Nanobody substitutions against a bacterial DUF4258 domain-containing protein

A phenylalanine projecting from a helix stood at the center of the site on the target, a bacterial DUF4258 domain-containing protein. Beside it lay the edge of a strand, other nonpolar side chains and a scattering of charged residues. The binder was a nanobody (VHH) of 124 residues. All structures here were modeled, so every effect on binding is a prediction and not a measurement.

Target sequence: MGRRDCFMTMVDSPMMEFTLSKHAEDTMREREIDFAWLVATMEAPEATELHPDDSTLIYAFRRIPEFGNRVLRVVYNQTRTPPHIVTAYFDRTAGGKL

Starting nanobody: DVQLVESGGGLVQPGGSLRLSCAASGFTISTYTMGWFRQAPGKEREFIGAIIRGRDVKLYAVSEKGRFTISRDNSKNTLYLQMNSLRPEDTAVYYCAASRGSIFLWDPPSYDYWGQGTLVTVSS

Computed backbone of the complex, before any changes:
Amino acid sequence: MGRRDCFMTMVDSPMMEFTLSKHAEDTMREREIDFAWLVATMEAPEATELHPDDSTLIYAFRRIPEFGNRVLRVVYNQTRTPPHIVTAYFDRTAGGKL
Amino acid sequence: DVQLVESGGGLVQPGGSLRLSCAASGFTISTYTMGWFRQAPGKEREFIGAIIRGRDVKLYAVSEKGRFTISRDNSKNTLYLQMNSLRPEDTAVYYCAASRGSIFLWDPPSYDYWGQGTLVTVSS
């Protein structure tokens, strides 16, 4: 019998499920952030960082070509299944990181 | 023409399960973002979850906490909502909806087509 843990790693198909906080819904509506941009950022971040004070949170960053290559930051809780999106917004200071 | 028809609603006991169907005609569901919403008496239409066109990417409302699962069967052109661990608070008319875009999947105005709804009553 094969090892189940060995098969759970990088071979997973891109099945993505999310939940959004109410704050994330409101912020994305106010800033006109397309959910597809959030999906792209979660699928292929150009950079990630742990939150300095809360290890349950990760920042994911990606330039959005459809919106002037502005950098989208997605903040999500990595301990939740499915991943829980806490907020998303364009990060004016992140251009140097990418 | 484009039509969405929900079915599978009815009376169910608390803790029970129910599967709703949304049969689509006039378009291919895999090319549209498909969503489920519900509306309880006296309340605004509430987002349950959506599956993005052309992709197996799903968004769920936090309030469902893994009790509900969205799926589609492209061979039957049908969207499904599996509801488990039902509670009286889940009593509502359930609607499916279709959108050509994928902008704000949680907002009803983002959806171009709507079904007529199917009633789910969770009661002893």
């Amino acid at each position: 019998m094969g090892r189940r843990d060995c098969f759970m790693t990088m071979v997973d198909s891109p099945m993505m499920e999310f939940t959004l906080s109410k704050h994330a819904e409101d912020t994305m509506r106010e800033r006109e952030i397309d959910f597809a941009w959030l999906v792209a950022t979660m699928e292929a971040p150009e950079a990630t960082e742990l939150h300095p004070d809360d290890s349950t949170l990760i920042y994911a960053f990606r330039r959005i070509p459809e919106f002037g290559n502005r950098v989208l930051r997605v903040v999500y809780n990595q301990t939740r299944t499915p991943p829980h999106i806490v907020t998303a917004y364009f990060d004016r200071t992140a251009g140097g990181k990418l | 023409d484009v039509q969405l028809v929900e079915s599978g609603g009815g009376l169910v006991q608390p803790g029970g399960s129910l599967r709703l169907s949304c049969a689509a005609s006039g378009f291919t569901i895999s090319t549209y973002t498909m969503g489920w919403f519900r509306q309880a008496p006296g309340k605004e239409r509430e987002f349950i979850g959506a599956i993005i066109r052309g992709r197996d990417v799903k968004l769920y409302a936090v309030s469902e906490k893994g009790r509900f699962t969205i799926s589609r069967d492209n061979s039957k052109n049908t969207l499904y909502l599996q509801m488990n661990s039902l509670r009286p608070e889940d009593t509502a008319v359930y609607y499916c909806a279709a959108s050509r875009g994928s902008i704000f999947l949680w907002d009803p105005p983002s959806y171009d087509y709507w079904g007529q709804g199917t009633l789910v009553t969770v009661s002893s």

Numbering was sequential along each chain, not by an antibody scheme. In the starting model, binder Ile52 and Leu59 from CDR2 and Leu105 and Trp106 from CDR3 surrounded that phenylalanine, target Phe35. Binder Lys58 and Tyr60 made backbone hydrogen bonds to the target strand carrying Met16 and Phe18. Salt bridges joined binder Arg55 to target Glu43 and binder Asp107 to target Arg29. Each mutant was made from, and compared with, the best nanobody so far, called the reference.

1. F104K, in CDR3, was predicted to bind worse than the starting design and was dropped. The phenylalanine had rested against target Arg29 and Glu32, whereas the mutant could not be placed reliably. Lysine may have suffered from lacking a flat face and from bringing a positive charge near the arginine.

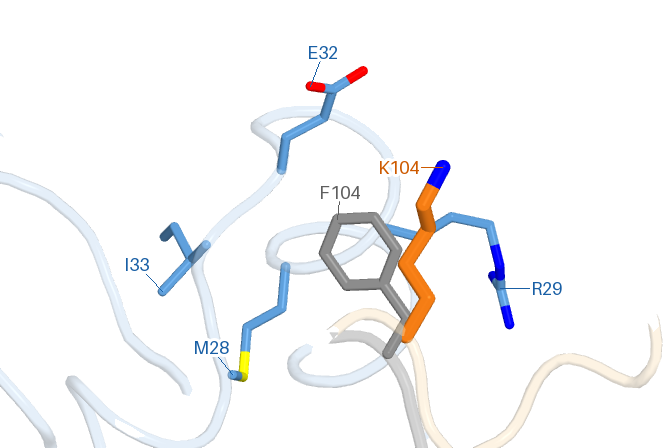
Binder F104K beside target Met28, Arg29, Glu32 and Ile33, with the old side chain in gray, the new one in orange and target residues in blue. Dashes in these pictures mark polar contacts in a single prediction; the text goes by what most predictions agree on, which may be fewer bonds.

2. V57Y+W106Y was predicted to be severely damaging, and the reference stood. In CDR2, Val57 had nestled among target Met16, Phe18 and Val39, while Trp106 in CDR3 had covered target Leu20, Glu25, Met28 and Phe35. No dependable binding mode emerged. Tyrosine could have crowded the first site or underfilled the second, but the two effects could not be separated.

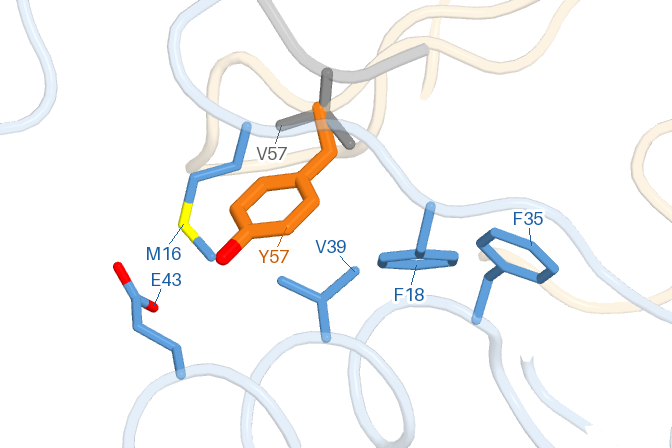
Binder V57Y among target Met16, Phe18, Phe35, Val39 and Glu43.

3. D56G, in CDR2, was predicted to be tolerated, with binding about unchanged. Aspartate had leaned on target Met15, which glycine only grazed. Removing the side chain at no evident cost suggested that this contact contributed little. The reference kept Asp56.

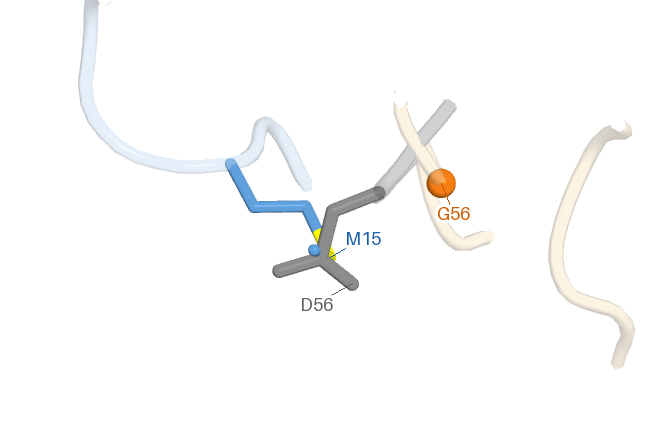
Binder D56G next to target Met15.

4. With S102T in CDR3, the nanobody was expected to be a stronger binder, and this mutant became the reference. Serine had only skimmed target Asp34, Phe35 and Ala36. Threonine hydrogen-bonded to Asp34 and sat against Ala36, although the backbone hydrogen bond between binder Ile103 and target Phe35 was lost. Threonine adds a methyl group while keeping the hydroxyl, which plausibly suited a spot where a carboxylate adjoined a small nonpolar residue.

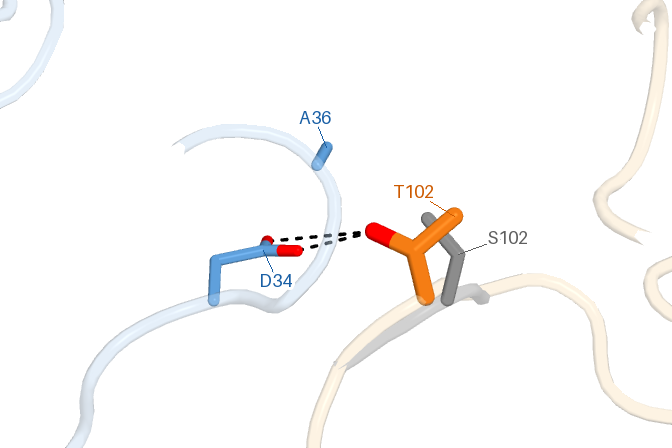
Binder S102T with target Asp34 and Ala36.

5. L59Y, in CDR2, was predicted to bind far worse and was set aside. Leucine had fitted between target Phe18, Thr19, Leu20 and Phe35, where strand and helix met. The mutant's placement was uncertain, but a rigid ring with a polar tip was probably hard to accommodate in this largely nonpolar space.

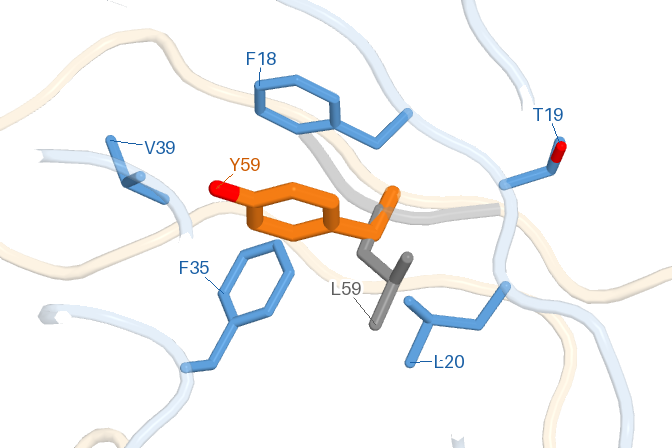
Binder L59Y, with the mutant laid onto the earlier design's pose, near target Phe18, Thr19, Leu20 and Phe35.

6. A much weaker binder was expected from L105F, so the reference was unchanged. The CDR3 leucine had lain against target Phe35, and its replacement gave no trustworthy complex. Although aromatic rings often pair well, there may have been no room for another one here.

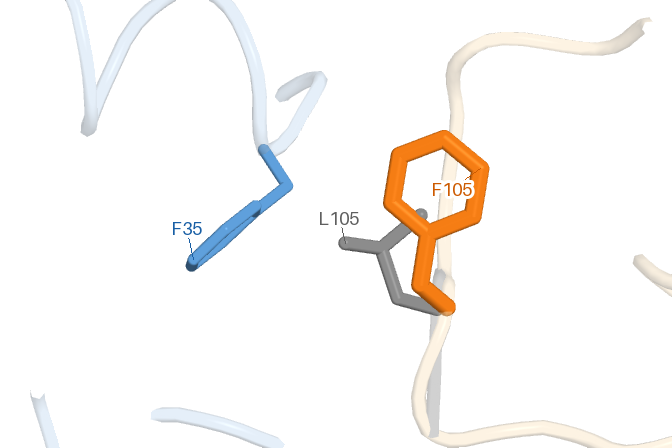
Binder L105F beside target Phe35.

7. K58P was predicted to be highly damaging and was not kept. This CDR2 lysine had contacted target Glu17 and formed backbone hydrogen bonds with target Met16 and Phe18. The mutant found no convincing position on the target. Proline has no amide hydrogen to donate and restricts the backbone, so it likely disrupted the pairing of the strands.

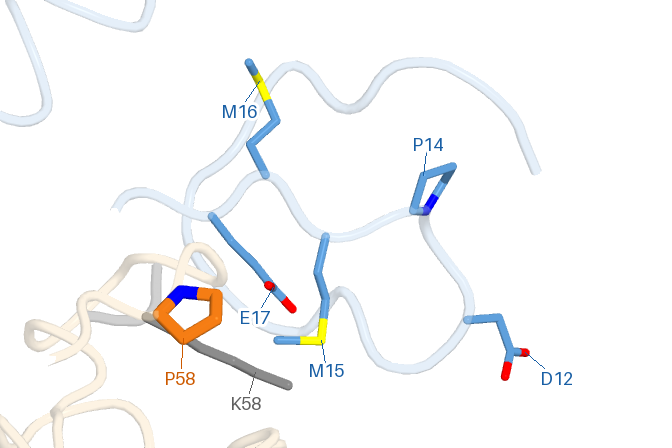
Binder K58P near target Pro14, Met15, Met16 and Glu17.

8. The double mutant V57L+L59Y was predicted to bind much worse and was discarded. Binder Val57 had touched target Met16, Phe18 and Val39, and binder Leu59 the adjoining patch around target Leu20 and Phe35. The new contacts could not be assigned with confidence. L59Y alone had caused a large predicted loss, so this result said little about V57L.

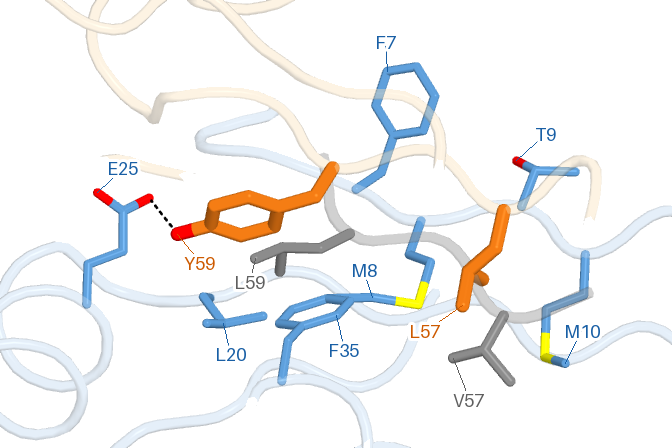
Binder V57L+L59Y with target residues including Phe7, Met10, Leu20, Glu25 and Phe35.

9. L105Y was expected to give a far weaker binder, and the reference kept its leucine. The contact with target Phe35 gave way to a poorly defined complex. Since phenylalanine had fared similarly at this position, the bulky ring was a likelier cause than the hydroxyl.

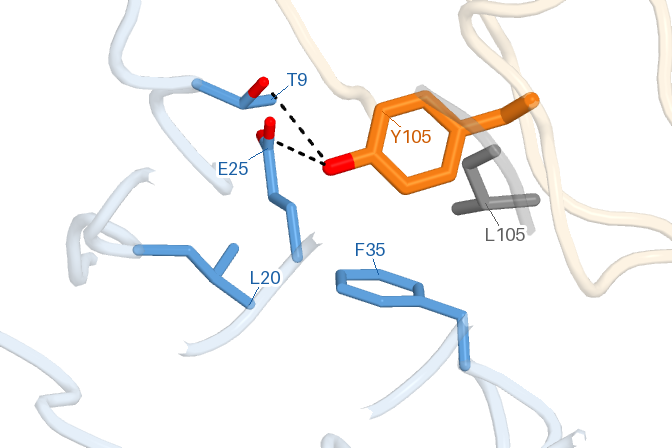
Binder L105Y with target Thr9, Leu20, Glu25 and Phe35.

10. For L59W, the prediction was again much worse binding, and the reference held. The model offered no reliable arrangement to replace leucine's fit against target Phe18, Thr19, Leu20 and Phe35. Together with L59Y, this pointed to a recess too tight for large aromatic side chains.

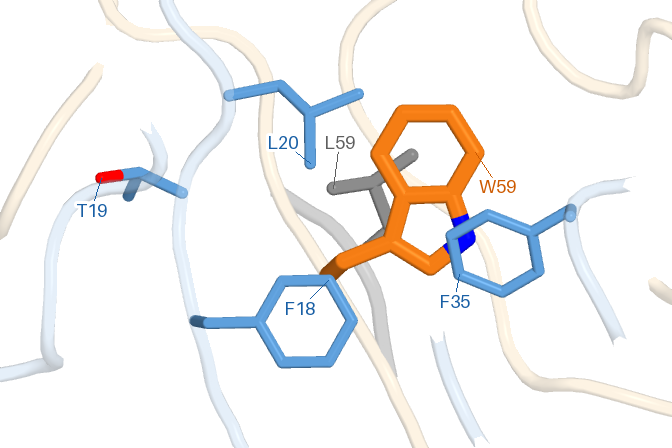
Binder L59W among target Phe18, Thr19, Leu20 and Phe35.

11. D56E+L105P was predicted to be advantageous, and both substitutions entered the reference. Binder Asp56 had by now only brushed target Pro14, Met15 and Met16, whereas Glu56 lay against Met15 and made a backbone hydrogen bond to Met16. Pro105 preserved leucine's contact with target Phe35, which also regained a backbone hydrogen bond with binder Ile103 and contact with binder Trp106. Binder Arg55 reached target Val39, while binder Thr102 lost its hydrogen bond to target Asp34. A compact proline may have steadied CDR3, but neither substitution was tested alone.

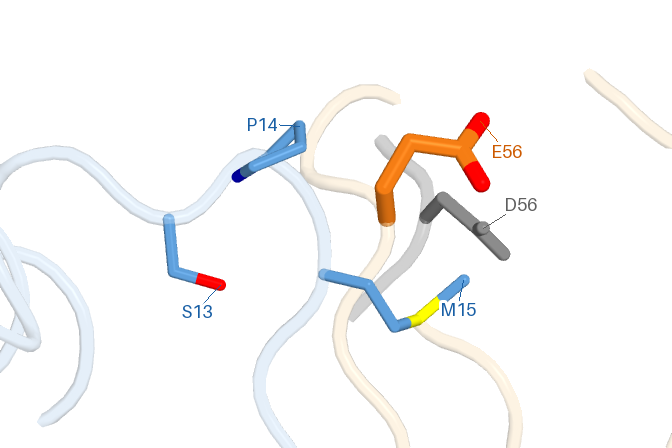
Binder D56E near target Ser13, Pro14 and Met15.

12. V57M was predicted to bind far worse and was not carried forward. Methionine met the same target residues as valine: Met16, Phe18 and Val39. Elsewhere, binder Leu59 lost touch with target Leu20, and binder Phe104 picked up target Met28. The longer side chain may have disturbed its neighbors' fit, though these modest changes did not fully explain so large a loss.

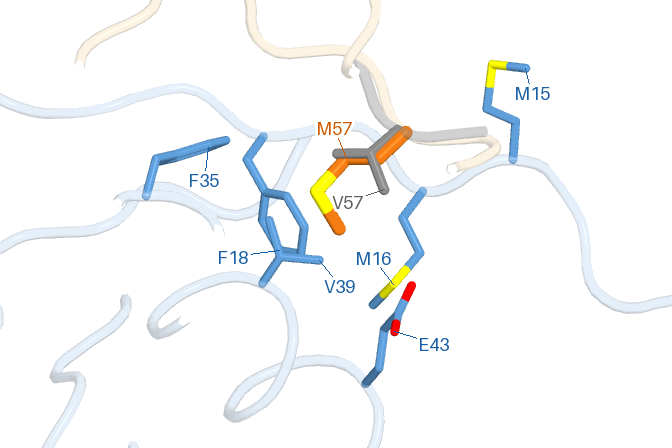
Binder V57M with target residues including Met16, Phe18, Phe35 and Val39.

13. On its own, V57L was predicted to be strongly damaging, and valine stayed. Leucine retained the contacts with target Met16, Phe18 and Val39 and added Phe35, so no missing contact accounted for the result. Every replacement tried here was larger than valine and lacked its strand-favoring beta branch, and either difference might have mattered.

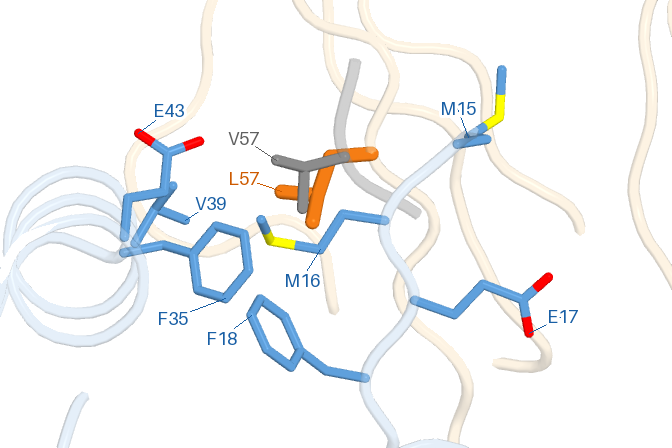
Binder V57L with target residues including Met16, Glu17, Phe18, Phe35 and Val39.

14. I52M, in CDR2, was predicted to bind better and became the reference. Both side chains contacted target Phe35, and the only change elsewhere was that binder Arg55 no longer rested on target Val39. The contacts left the gain unexplained, although flexible methionine might have followed the face of the ring more closely than branched isoleucine.

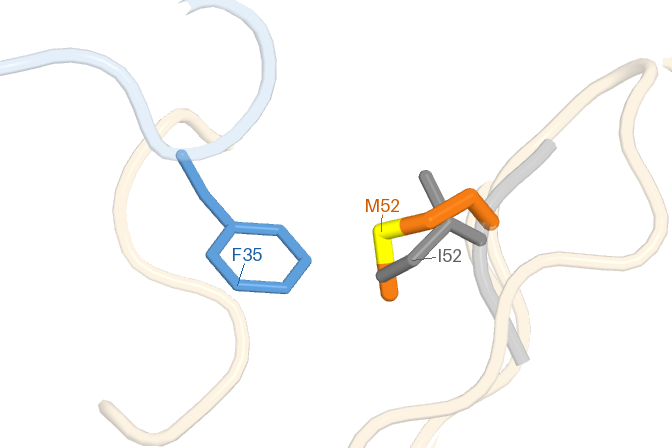
Binder I52M beside target Phe35.

15. E56M left predicted binding about the same, and the reference retained glutamate. In the reference model, binder Glu56 made only glancing contact with target Met16. Methionine settled against target Met15 and formed a backbone hydrogen bond with Met16, to no evident benefit. As with D56G, the side chain at this position seemed to matter little.

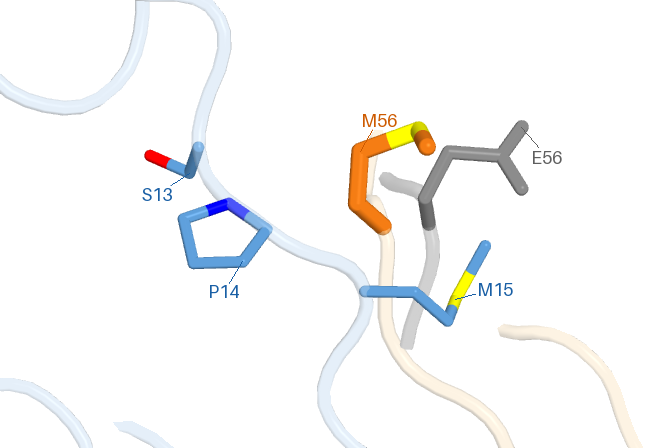
Binder E56M, with the old binder laid onto the new pose, near target Ser13, Pro14 and Met15.

16. The R55S mutant was expected to be a much weaker binder and was dropped. The CDR2 arginine had formed a salt bridge with target Glu43. Serine made no lasting contact with the target, and the nanobody shifted its position. The long, positively charged side chain had probably anchored this edge of the interface.

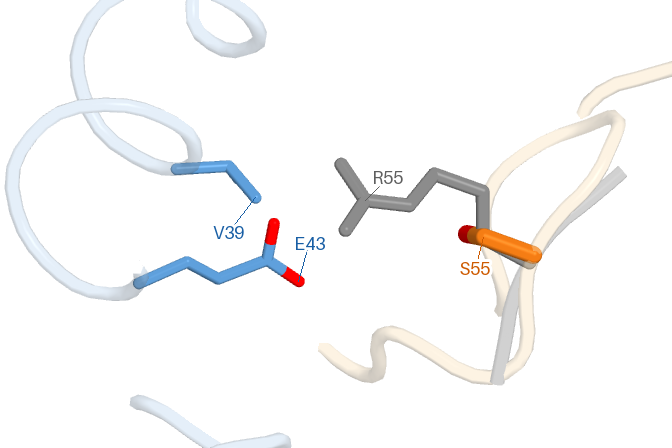
Binder R55S with target Val39 and Glu43.

17. Better binding was predicted for I103L, which was taken into the reference. Leucine kept this CDR3 position in contact with target Asp34 but lacked isoleucine's backbone hydrogen bond to target Phe35. Next door, binder Thr102 recovered its hydrogen bond to target Asp34 and its contact with target Ala36. Moving the side-chain branch away from the backbone may have let the loop seat that threonine better.

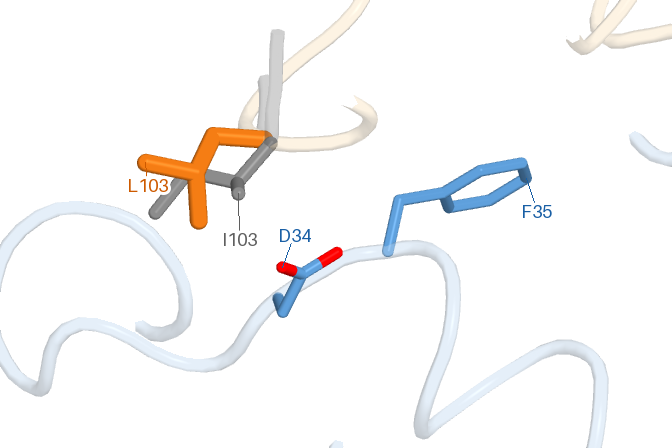
Binder I103L beside target Asp34 and Phe35.

18. M52I+D107E was predicted to bind worse, and neither substitution was kept. Binder residue 52 still touched target Phe35, and binder Arg55 again reached target Val39. In CDR3, Glu107 maintained aspartate's salt bridge to target Arg29 and also lay against that residue. The contacts showed no clear cause. Reversing the favorable I52M plausibly contributed, but the effect of D107E alone remained unknown.

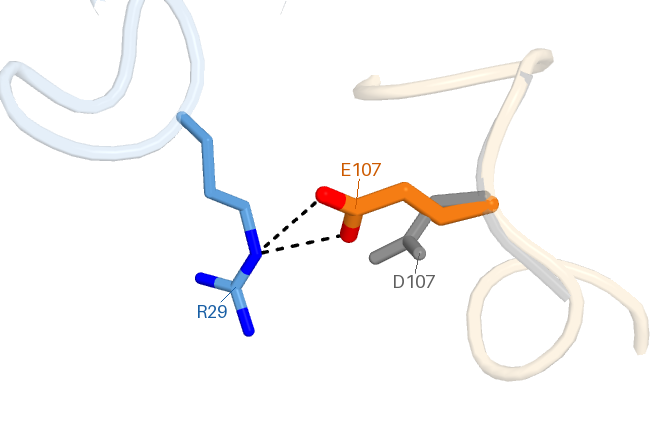
Binder D107E next to target Arg29.

The best design overall was mutant 17, which carried I52M+D56E+S102T+I103L+L105P. It was predicted to bind far better than the starting nanobody, and its interface was modeled with confidence.

Final nanobody: DVQLVESGGGLVQPGGSLRLSCAASGFTISTYTMGWFRQAPGKEREFIGAIMRGREVKLYAVSEKGRFTISRDNSKNTLYLQMNSLRPEDTAVYYCAASRGTLFPWDPPSYDYWGQGTLVTVSS

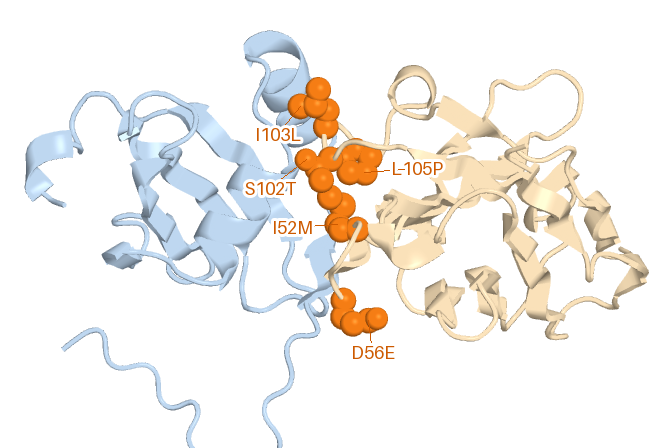
The whole final complex, with the target in pale blue, the binder in pale orange and the side chains that differ from the start as orange spheres.

The predictions favored a binder that paired its backbone with the target strand at Met16 and Phe18 and enclosed target Phe35 in closely fitting nonpolar side chains. In CDR2, that meant methionine at 52, a small branched valine at 57, leucine at 59 and a residue at 58 whose backbone could share the pairing with framework Tyr60. Binder Arg55 supplied a long positive side chain for target Glu43, while binder position 56 accepted quite different residues.

In CDR3, the models preferred Thr102 and Leu103 against target Asp34 and its neighbors, along with a compact Pro105, whose predicted benefit was seen only together with D56E. The best design also kept aromatic Phe104 and Trp106 over the target surface around Met28, and an acidic residue at 107 facing target Arg29.

The predictions argued against enlarging binder position 57, placing aromatic rings at 59 or 105, putting proline at 58, shortening Arg55 to serine or exchanging Phe104 for lysine. Across the nonpolar center of this site, they favored side chains of matching size and shape over added bulk.